User: What is the target, and where does the binder sit?

Reply: It is a carrier domain-containing protein from Photorhabdus temperata, possibly just one domain of it. The site spans helices and a loop, mixing hydrophobic side chains with polar groups and exposed backbone.

User: Here is the target sequence: MNGIETALGAAQSGDAMVTVGQPSHEEQRNAMTEIVIEELKKLVAGGKVTADTKLSEIDMDSMSAVAIAQRLRGNIGKLVPISVFFDDCSIAEVVEKLKRYF

The starting 77-residue minibinder is: SERVKALIEKLKESDGIFSVKTVIRILEIMREEVKSEKEKREFASELLEIVTKNREKFPGFSAKDVEALINYYLEEN

In silico complex, binder last:
């Protein structure tokens, strides 16, 4: 009685082939966001840094932007344009702009 | 690259004040459009010289900032 329905329930496609041994886009996005937050916390003594923090609120110079970009580049294996850190965007929005690289 | 050369010439000839974003944008275009590593180094060296010799046009960032940006964009992918 249940063998046909069990077999249909076990016959999955699509998802089983997608990410074996590879992080999902969401996992990669979260990892990148945590890297940016971690680096920006070094610049803001005692200040709160979250994914919603706008980069314009942090007094970031080009050397700090390079340091963050270097760490992100090391993680994803692709060049990170420095200009994204000087847009009027939150950390989450910056990572979203970088999504095409991961 | 004709575009990178034109941007550098405009930077040399203009009397205006330029932000670090202008330098960053030139380096990004250079990275995308100039294929020869020798040519990239030549453009980067010229850009650094312009900023170093014309401090009044580039307030708010130093030649050391430009060196860091150049080193980042000339690194291997």
């Amino acid at each position: 009685m249940n063998g046909i329905e069990t077999a249909l329930g076990a016959a999955q496609s699509g998802d089983a082939m997608v990410t074996v041994g590879q992080p999902s886009h969401e996992e990669q996005r979260n990892a990148m966001t945590e890297i940016v937050i971690e680096e920006l916390k070094k610049l803001v003594a005692g200040g709160k840094v979250t994914a919603d923090t706008k980069l314009s609120e942090i007094d970031m110079d080009s050397m700090s932007a390079v340091a963050i970009a270097q760490r992100l580049r090391g993680n994803i294996g692709k060049l990170v344009p420095i200009s994204v850190f000087f847009d009027d965007c939150s950390i989450a929005e910056v990572v979203e702009k970088l999504k095409r690289y991961f | 690259s004709e575009r990178v050369k034109a941007l550098i010439e405009k930077l040399k000839e203009s009397d205006g004040i330029f932000s670090v974003k202008t330098v960053i944008r030139i380096l990004e275009i250079m990275r995308e459009e100039v294929k020869s590593e020798k040519e990239k180094r030549e453009f980067a060296s010229e850009l650094l010289e312009i900023v170093t010799k014309n401090r009044e046009k580039f307030p708010g960032f130093s030649a050391k900032d430009v060196e860091a940006l150049i080193n980042y964009y000339l690194e291997e992918n």

How do they meet?

Reply: Nothing here is measured in a lab; every structure and every verdict on a change is a computed prediction. The binder's helix 2 lies against target I82, S83 and F86. Its helix 4 reaches target S62, V66, A69, Q70 and R73, along with loop residues L79 and V80. Each step alters the binder and is compared with the parent sequence, the best design so far.

User: What does L69F/Y72D do in helix 4?

Reply: It comes out far behind in the prediction, with no reliable pose. Binder L69 rests on target S62 and I82, while Y72 covers a broad patch and hydrogen-bonds to the V80 backbone. A charged aspartate probably suits that partly hydrophobic patch poorly, though phenylalanine may also crowd its neighbors.

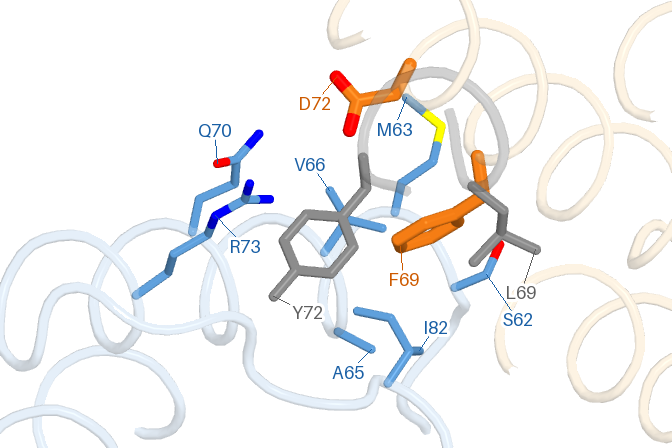
Y72D and L69F, laid onto the earlier pose, near target S62, V66, R73 and I82, with old side chains gray, new ones orange and target residues blue. Throughout, dashed lines are the polar contacts of just the one model drawn; only those that persist from model to model count as bonds in the text.

User: And A68F/Y72V, in the same helix?

Reply: The prediction is about level, so the parent sequence stays. V72 retains contact with target V66, Q70 and L79, and F68 reaches M63, which alanine only grazed. The binder shifts, letting go of target F86 while gaining contacts around S62 and V66. Those gains may offset the lost tyrosine.

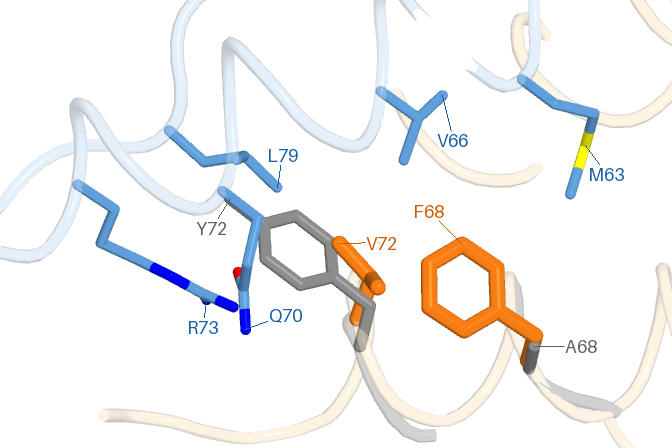
Y72V and A68F near target M63, V66, Q70 and L79, with the old binder laid onto the new pose.

User: How does R31E/L69V/N77F fare?

Reply: It is computed to be strongly unfavorable. Binder E31 still touches target L79 and removes a like-charge pairing with R73, which ought to help. But the shorter V69 hardly reaches target S62 and I82, F77 finds no stable partner, and Y72 loses its backbone hydrogen bond to R73. Looser packing is a plausible cause.

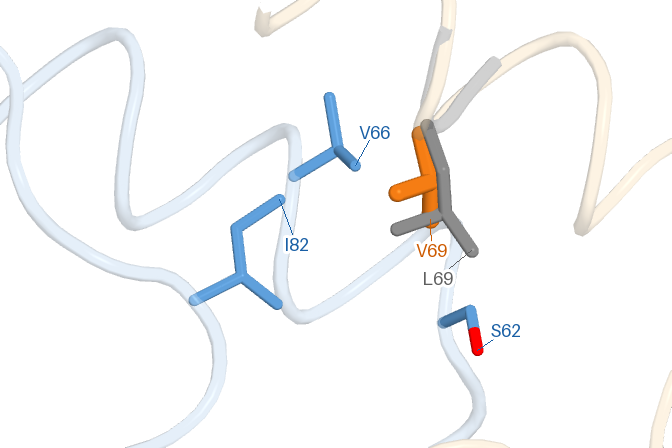
L69V beside target S62, V66 and I82.

User: What about E28Y/Y73W/E75P?

Reply: This falls far behind, and no pose is trustworthy. In the parent sequence, binder E28 hydrogen-bonds to target S83, Y73 to the I82 backbone, and E75 to Q70 and R73. Larger rings may not fit the first two positions, and proline restricts the binder's loop, but these effects cannot be separated.

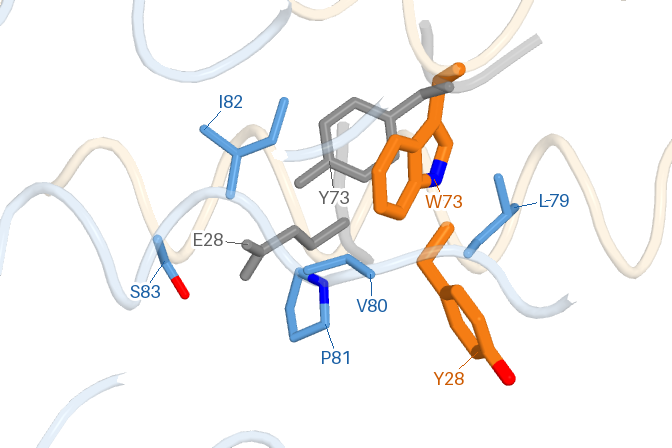
Y73W and E28Y along target L79 through S83.

User: What happens with L69Q/E76L?

Reply: The pair is computed to be very unfavorable and leaves the placement uncertain. Glutamine puts a polar amide where leucine met the target's hydrophobic I82. Binder E76 bonded to target R73 through its backbone, which leucine could also do, so suspicion leans toward position 69.

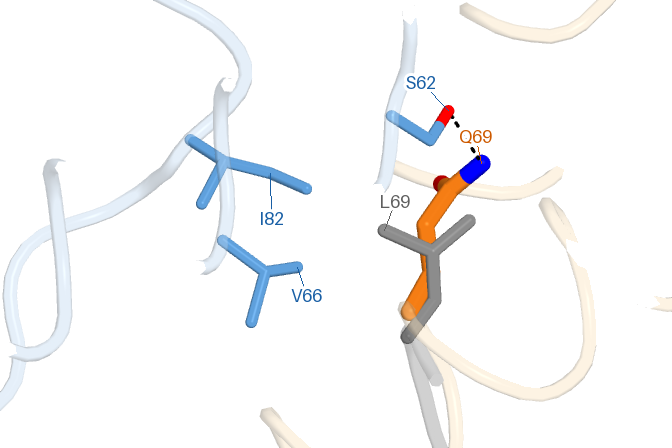
L69Q next to target S62, V66 and I82.

User: And I24M/E75Y/N77E?

Reply: It trails by a wide margin in the prediction, without a dependable pose. Binder I24 fits against target I82, S83 and F86, and flexible methionine may fill that space less neatly. The loop also loses E75's salt bridge to target R73 and gains a charge at the peripheral position 77, so the cause is unresolved.

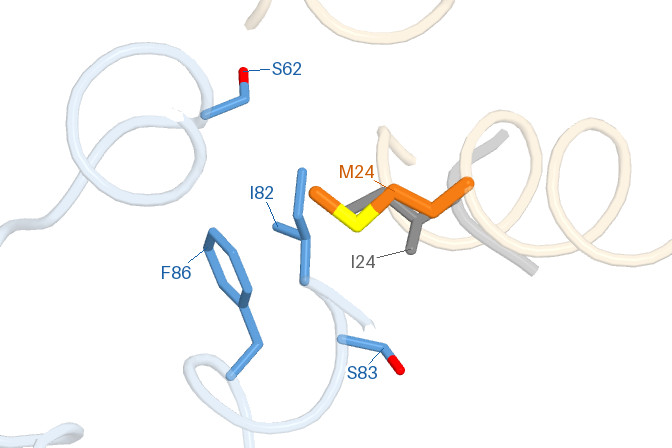
I24M among target S62, I82, S83 and F86.

User: What does R31K/L69F/Y72F give?

Reply: A strongly unfavorable prediction, with no convincing pose. Binder K31 keeps a positive charge at a position near target R73, and F72 lacks the hydroxyl for bonding to the V80 backbone. Valine lacked it too and was tolerated alongside F68, so the bulk of F69 may matter more.

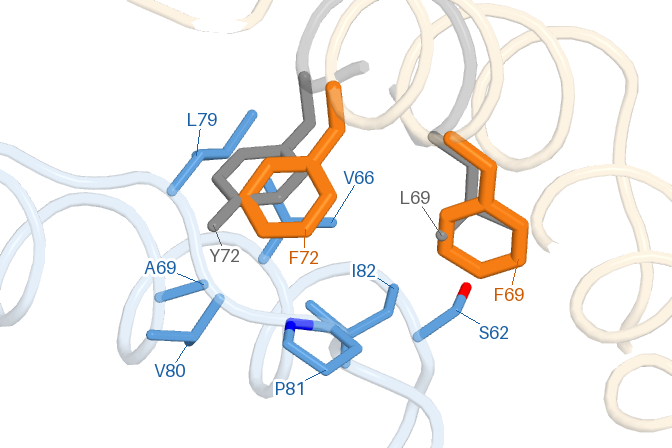
Y72F and L69F facing target S62, V66, L79, V80 and I82.

User: How about R31Y/E75A?

Reply: It comes out ahead in the prediction and becomes the parent sequence. Binder Y31, in helix 2, keeps the contact with target L79 without holding a positive charge beside R73. A75 gives up the hydrogen bond to target Q70 and the salt bridge to R73, so neither is essential here. A neutral ring may suit a spot between leucine and arginine, although neither change is tested alone.

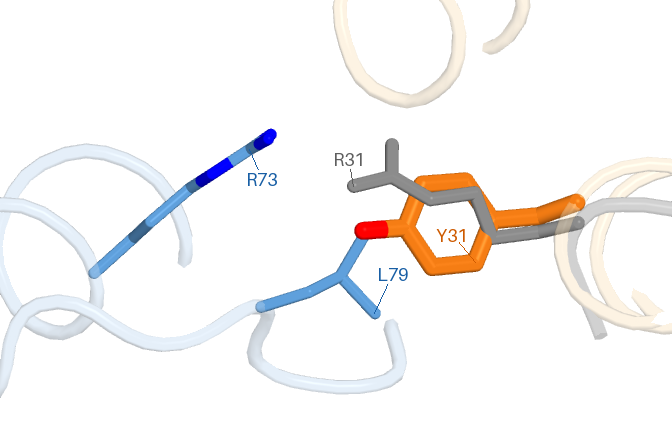
R31Y beside target R73 and L79.

User: From there, what does L69M/N77A do?

Reply: It is computed to be unfavorable. Binder M69 holds on to target I82 but not S62, and A77 loses a faint contact with R73. Binder A68 gains target M63 while Y72 slips off V66, suggesting that helix 4 sits a little differently.

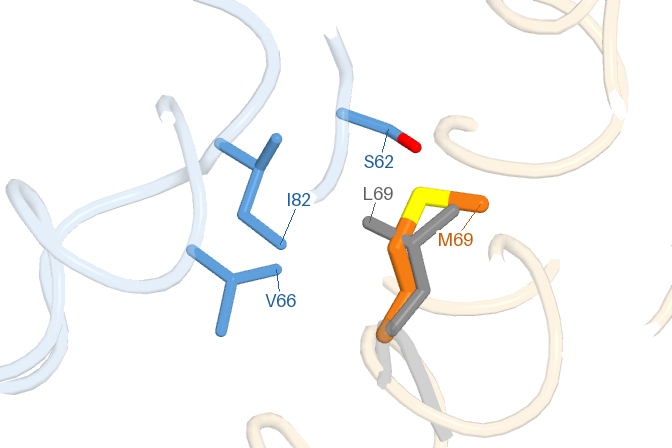
L69M near target S62, V66 and I82.

User: And V20I/D65A?

Reply: That lands far behind in the prediction. Binder D65, in helix 4, touched and hydrogen-bonded to target S62, whereas alanine only brushes S62 and M63. In helix 2, I20 loses even valine's light contact with target S62 and F86. Together they probably loosen this edge, despite a new contact between binder E28 and target P81.

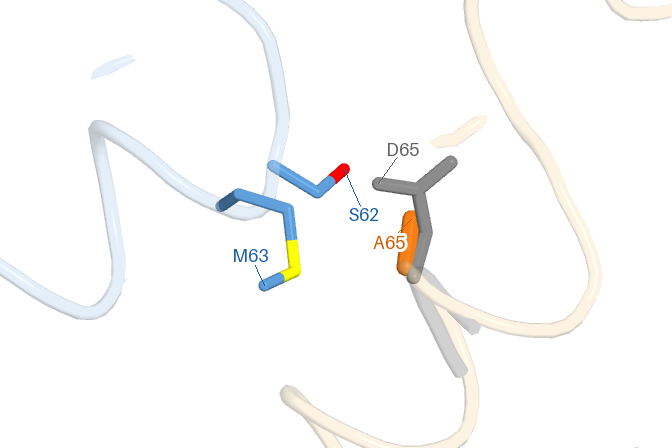
D65A opposite target S62 and M63.

User: What about V20T/A75S?

Reply: The computed effect is strongly unfavorable. Both changes add a hydroxyl: binder T20 now leans on target F86, and S75 makes a backbone hydrogen bond to R73. These look like gains, so the contacts do not explain the result.

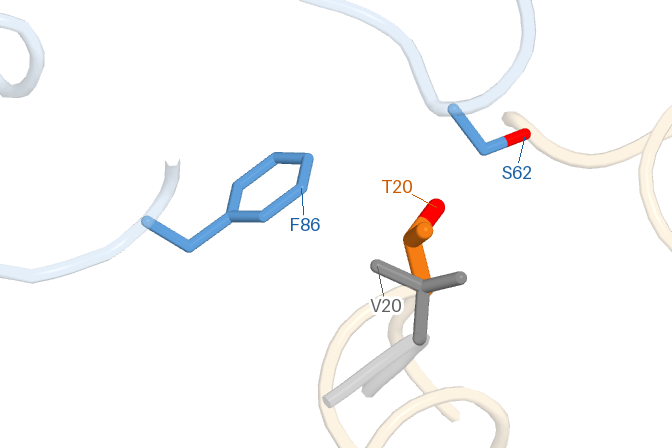
V20T with target S62 and F86.

User: How does E28A/K64R/L69I turn out?

Reply: Far behind the parent sequence in the prediction. Binder A28 cannot make glutamate's hydrogen bonds to target S83, R64 largely withdraws from M63, and I69 keeps S62 but loses I82. Both binder helices give up contacts, and any of these losses could contribute.

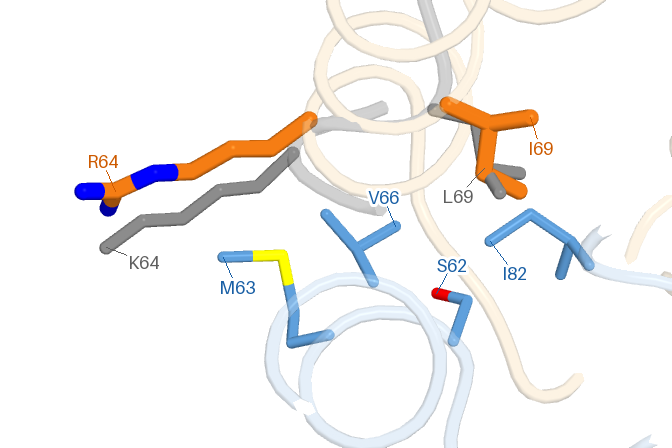
L69I and K64R near target S62, M63, V66 and I82.

User: And E28Y/D65I/Y72Q?

Reply: It is computed to be highly unfavorable, with no settled pose. The changes remove the binder carboxylates that bonded to target S83 and S62, as well as the ring spread across A69, L79 and I82. Disturbing all these anchors together is probably too much.

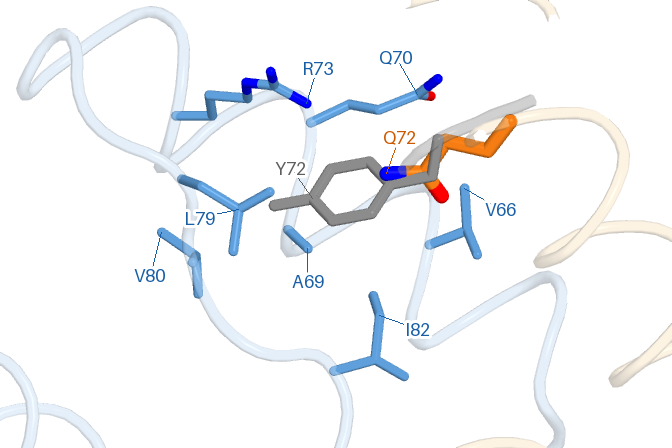
Y72Q, laid onto the earlier pose, near target V66, Q70, R73, L79 and I82.

User: What does V20Y/E28V do in helix 2?

Reply: The prediction puts it far behind and cannot place the binder reliably. Tyrosine may be too large where valine just skimmed target S62 and F86. At binder position 28, valine has no side-chain acceptor to offer target S83.

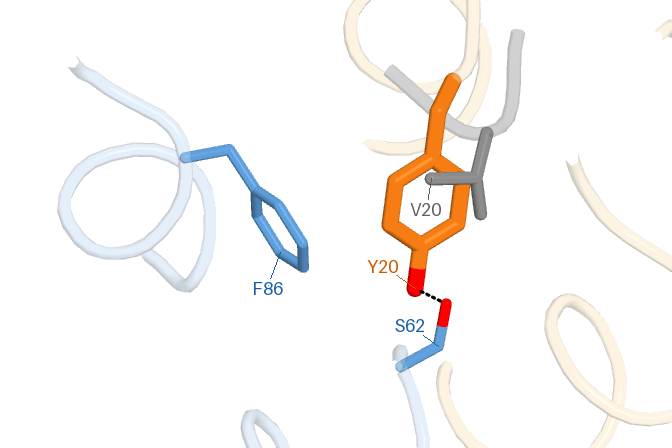
V20Y near target S62 and F86.

User: What about K21H/D65E/Y73M?

Reply: This combination is computed to be very unfavorable. Binder H21 still touches target F86 but loses lysine's hydrogen bond to its backbone. E65 keeps the bond to target S62 yet brings its negative charge close to D61. M73 retains target L79 but loses both packing and a hydrogen bond at I82. Repulsion and poorer coverage of I82 probably outweigh new contacts with M63 and P81.

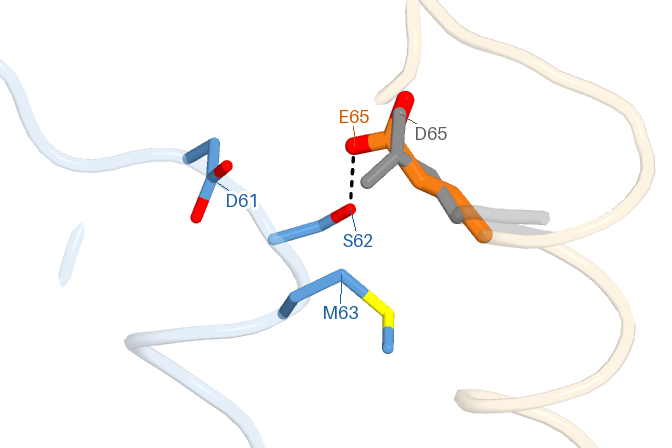
D65E beside target D61, S62 and M63.

User: How does E28D/A68V compare?

Reply: It comes out behind in the prediction. Binder D28 keeps the hydrogen bonds to target S83 and adds contact with P81, while E32 gains a salt bridge to R100. However, V68 has no lasting contact, binder D65 leaves target S62, and K21 loses its bond to the F86 backbone. The pair alone cannot show which change is responsible.

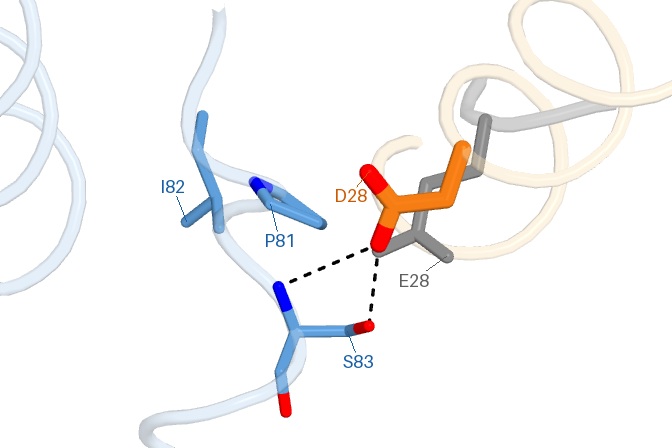
E28D against target P81, I82 and S83.

User: And R25I/E28D/L47I?

Reply: This is computed to be favorable and becomes the parent sequence. Binder I25, in helix 2, packs against target F86, where arginine had no stable contact. D28 touches target P81 and hydrogen-bonds to S83 and the I82 backbone, while I47 in helix 3 stays off the interface. Binder E32 again pairs with target R100, and V20 and D65 settle against S62 and M63 respectively.

The K21 and D65 hydrogen bonds vanish here too, so their loss alone does not explain the previous step. Extra hydrophobic cover on target F86 is a plausible advantage, though I25 is never isolated.

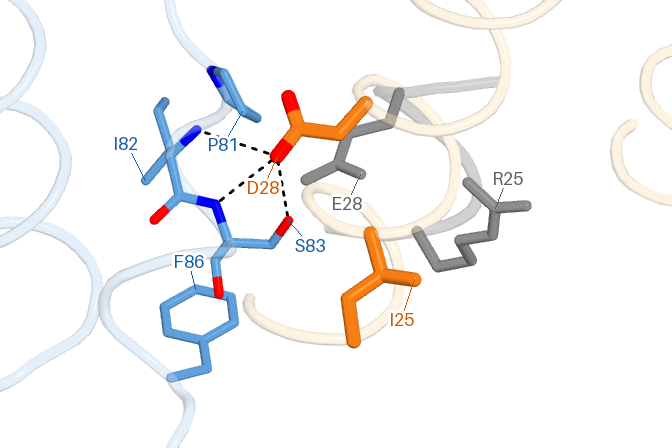
E28D and R25I facing target P81, I82, S83 and F86.

User: What does K21W/I24W/N71Y do?

Reply: It drops far behind in the prediction, with no credible pose. Binder K21 and I24 already lie against target F86, with I24 also meeting I82 and S83, so two tryptophans probably overfill the space. Y71 adds further bulk in helix 4, where asparagine only grazed target R73.

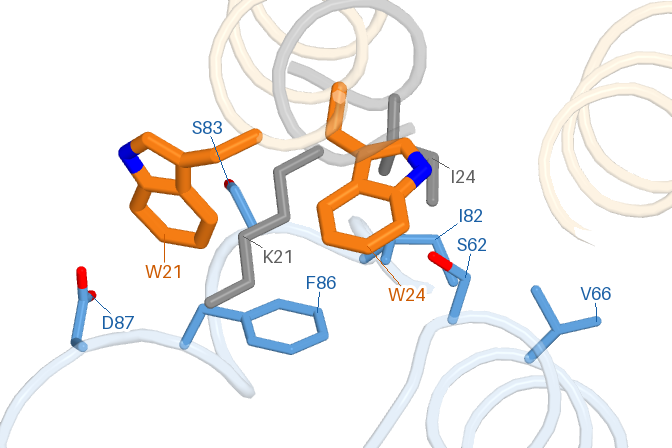
I24W and K21W near target I82, S83, F86 and D87.

User: Which design is best overall?

Reply: The one carrying R25I/E28D/R31Y/L47I/E75A, which comes out far ahead of the start and has a confidently predicted interface. Its sequence is: SERVKALIEKLKESDGIFSVKTVIIILDIMYEEVKSEKEKREFASEILEIVTKNREKFPGFSAKDVEALINYYLAEN

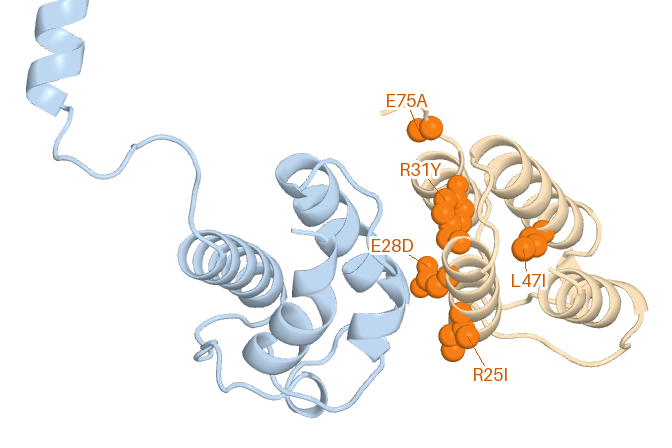
The whole final complex, with the target pale blue, the binder pale orange and side chains that differ from the start shown as orange spheres.

User: So what does this target want from a binder?

Reply: The predictions favor snug hydrophobic cover over target L79, I82 and F86. In the best design, that comes from isoleucines at binder positions 24 and 25, the lysine chain at 21, and tyrosines at 31, 72 and 73. Y72 also bonds to the target's V80 backbone, though valine there is tolerated alongside F68.

For polar contacts, they favor a carboxylate at binder position 28 facing target S83, with E32 reaching R100 and Y101. Binder V20 and D65 cover target S62 and M63, and position 75 can do without a salt bridge. Leucine is the safest choice at binder position 69: every variant replacing it falls behind, although it makes no firm target contact in the final pose.

The predictions argue against large rings at binder positions 20, 21, 24, 28 and 69, a longer acid near target D61, and probably a positive charge beside target R73. Because the changes always come in groups, each single-position preference remains an inference.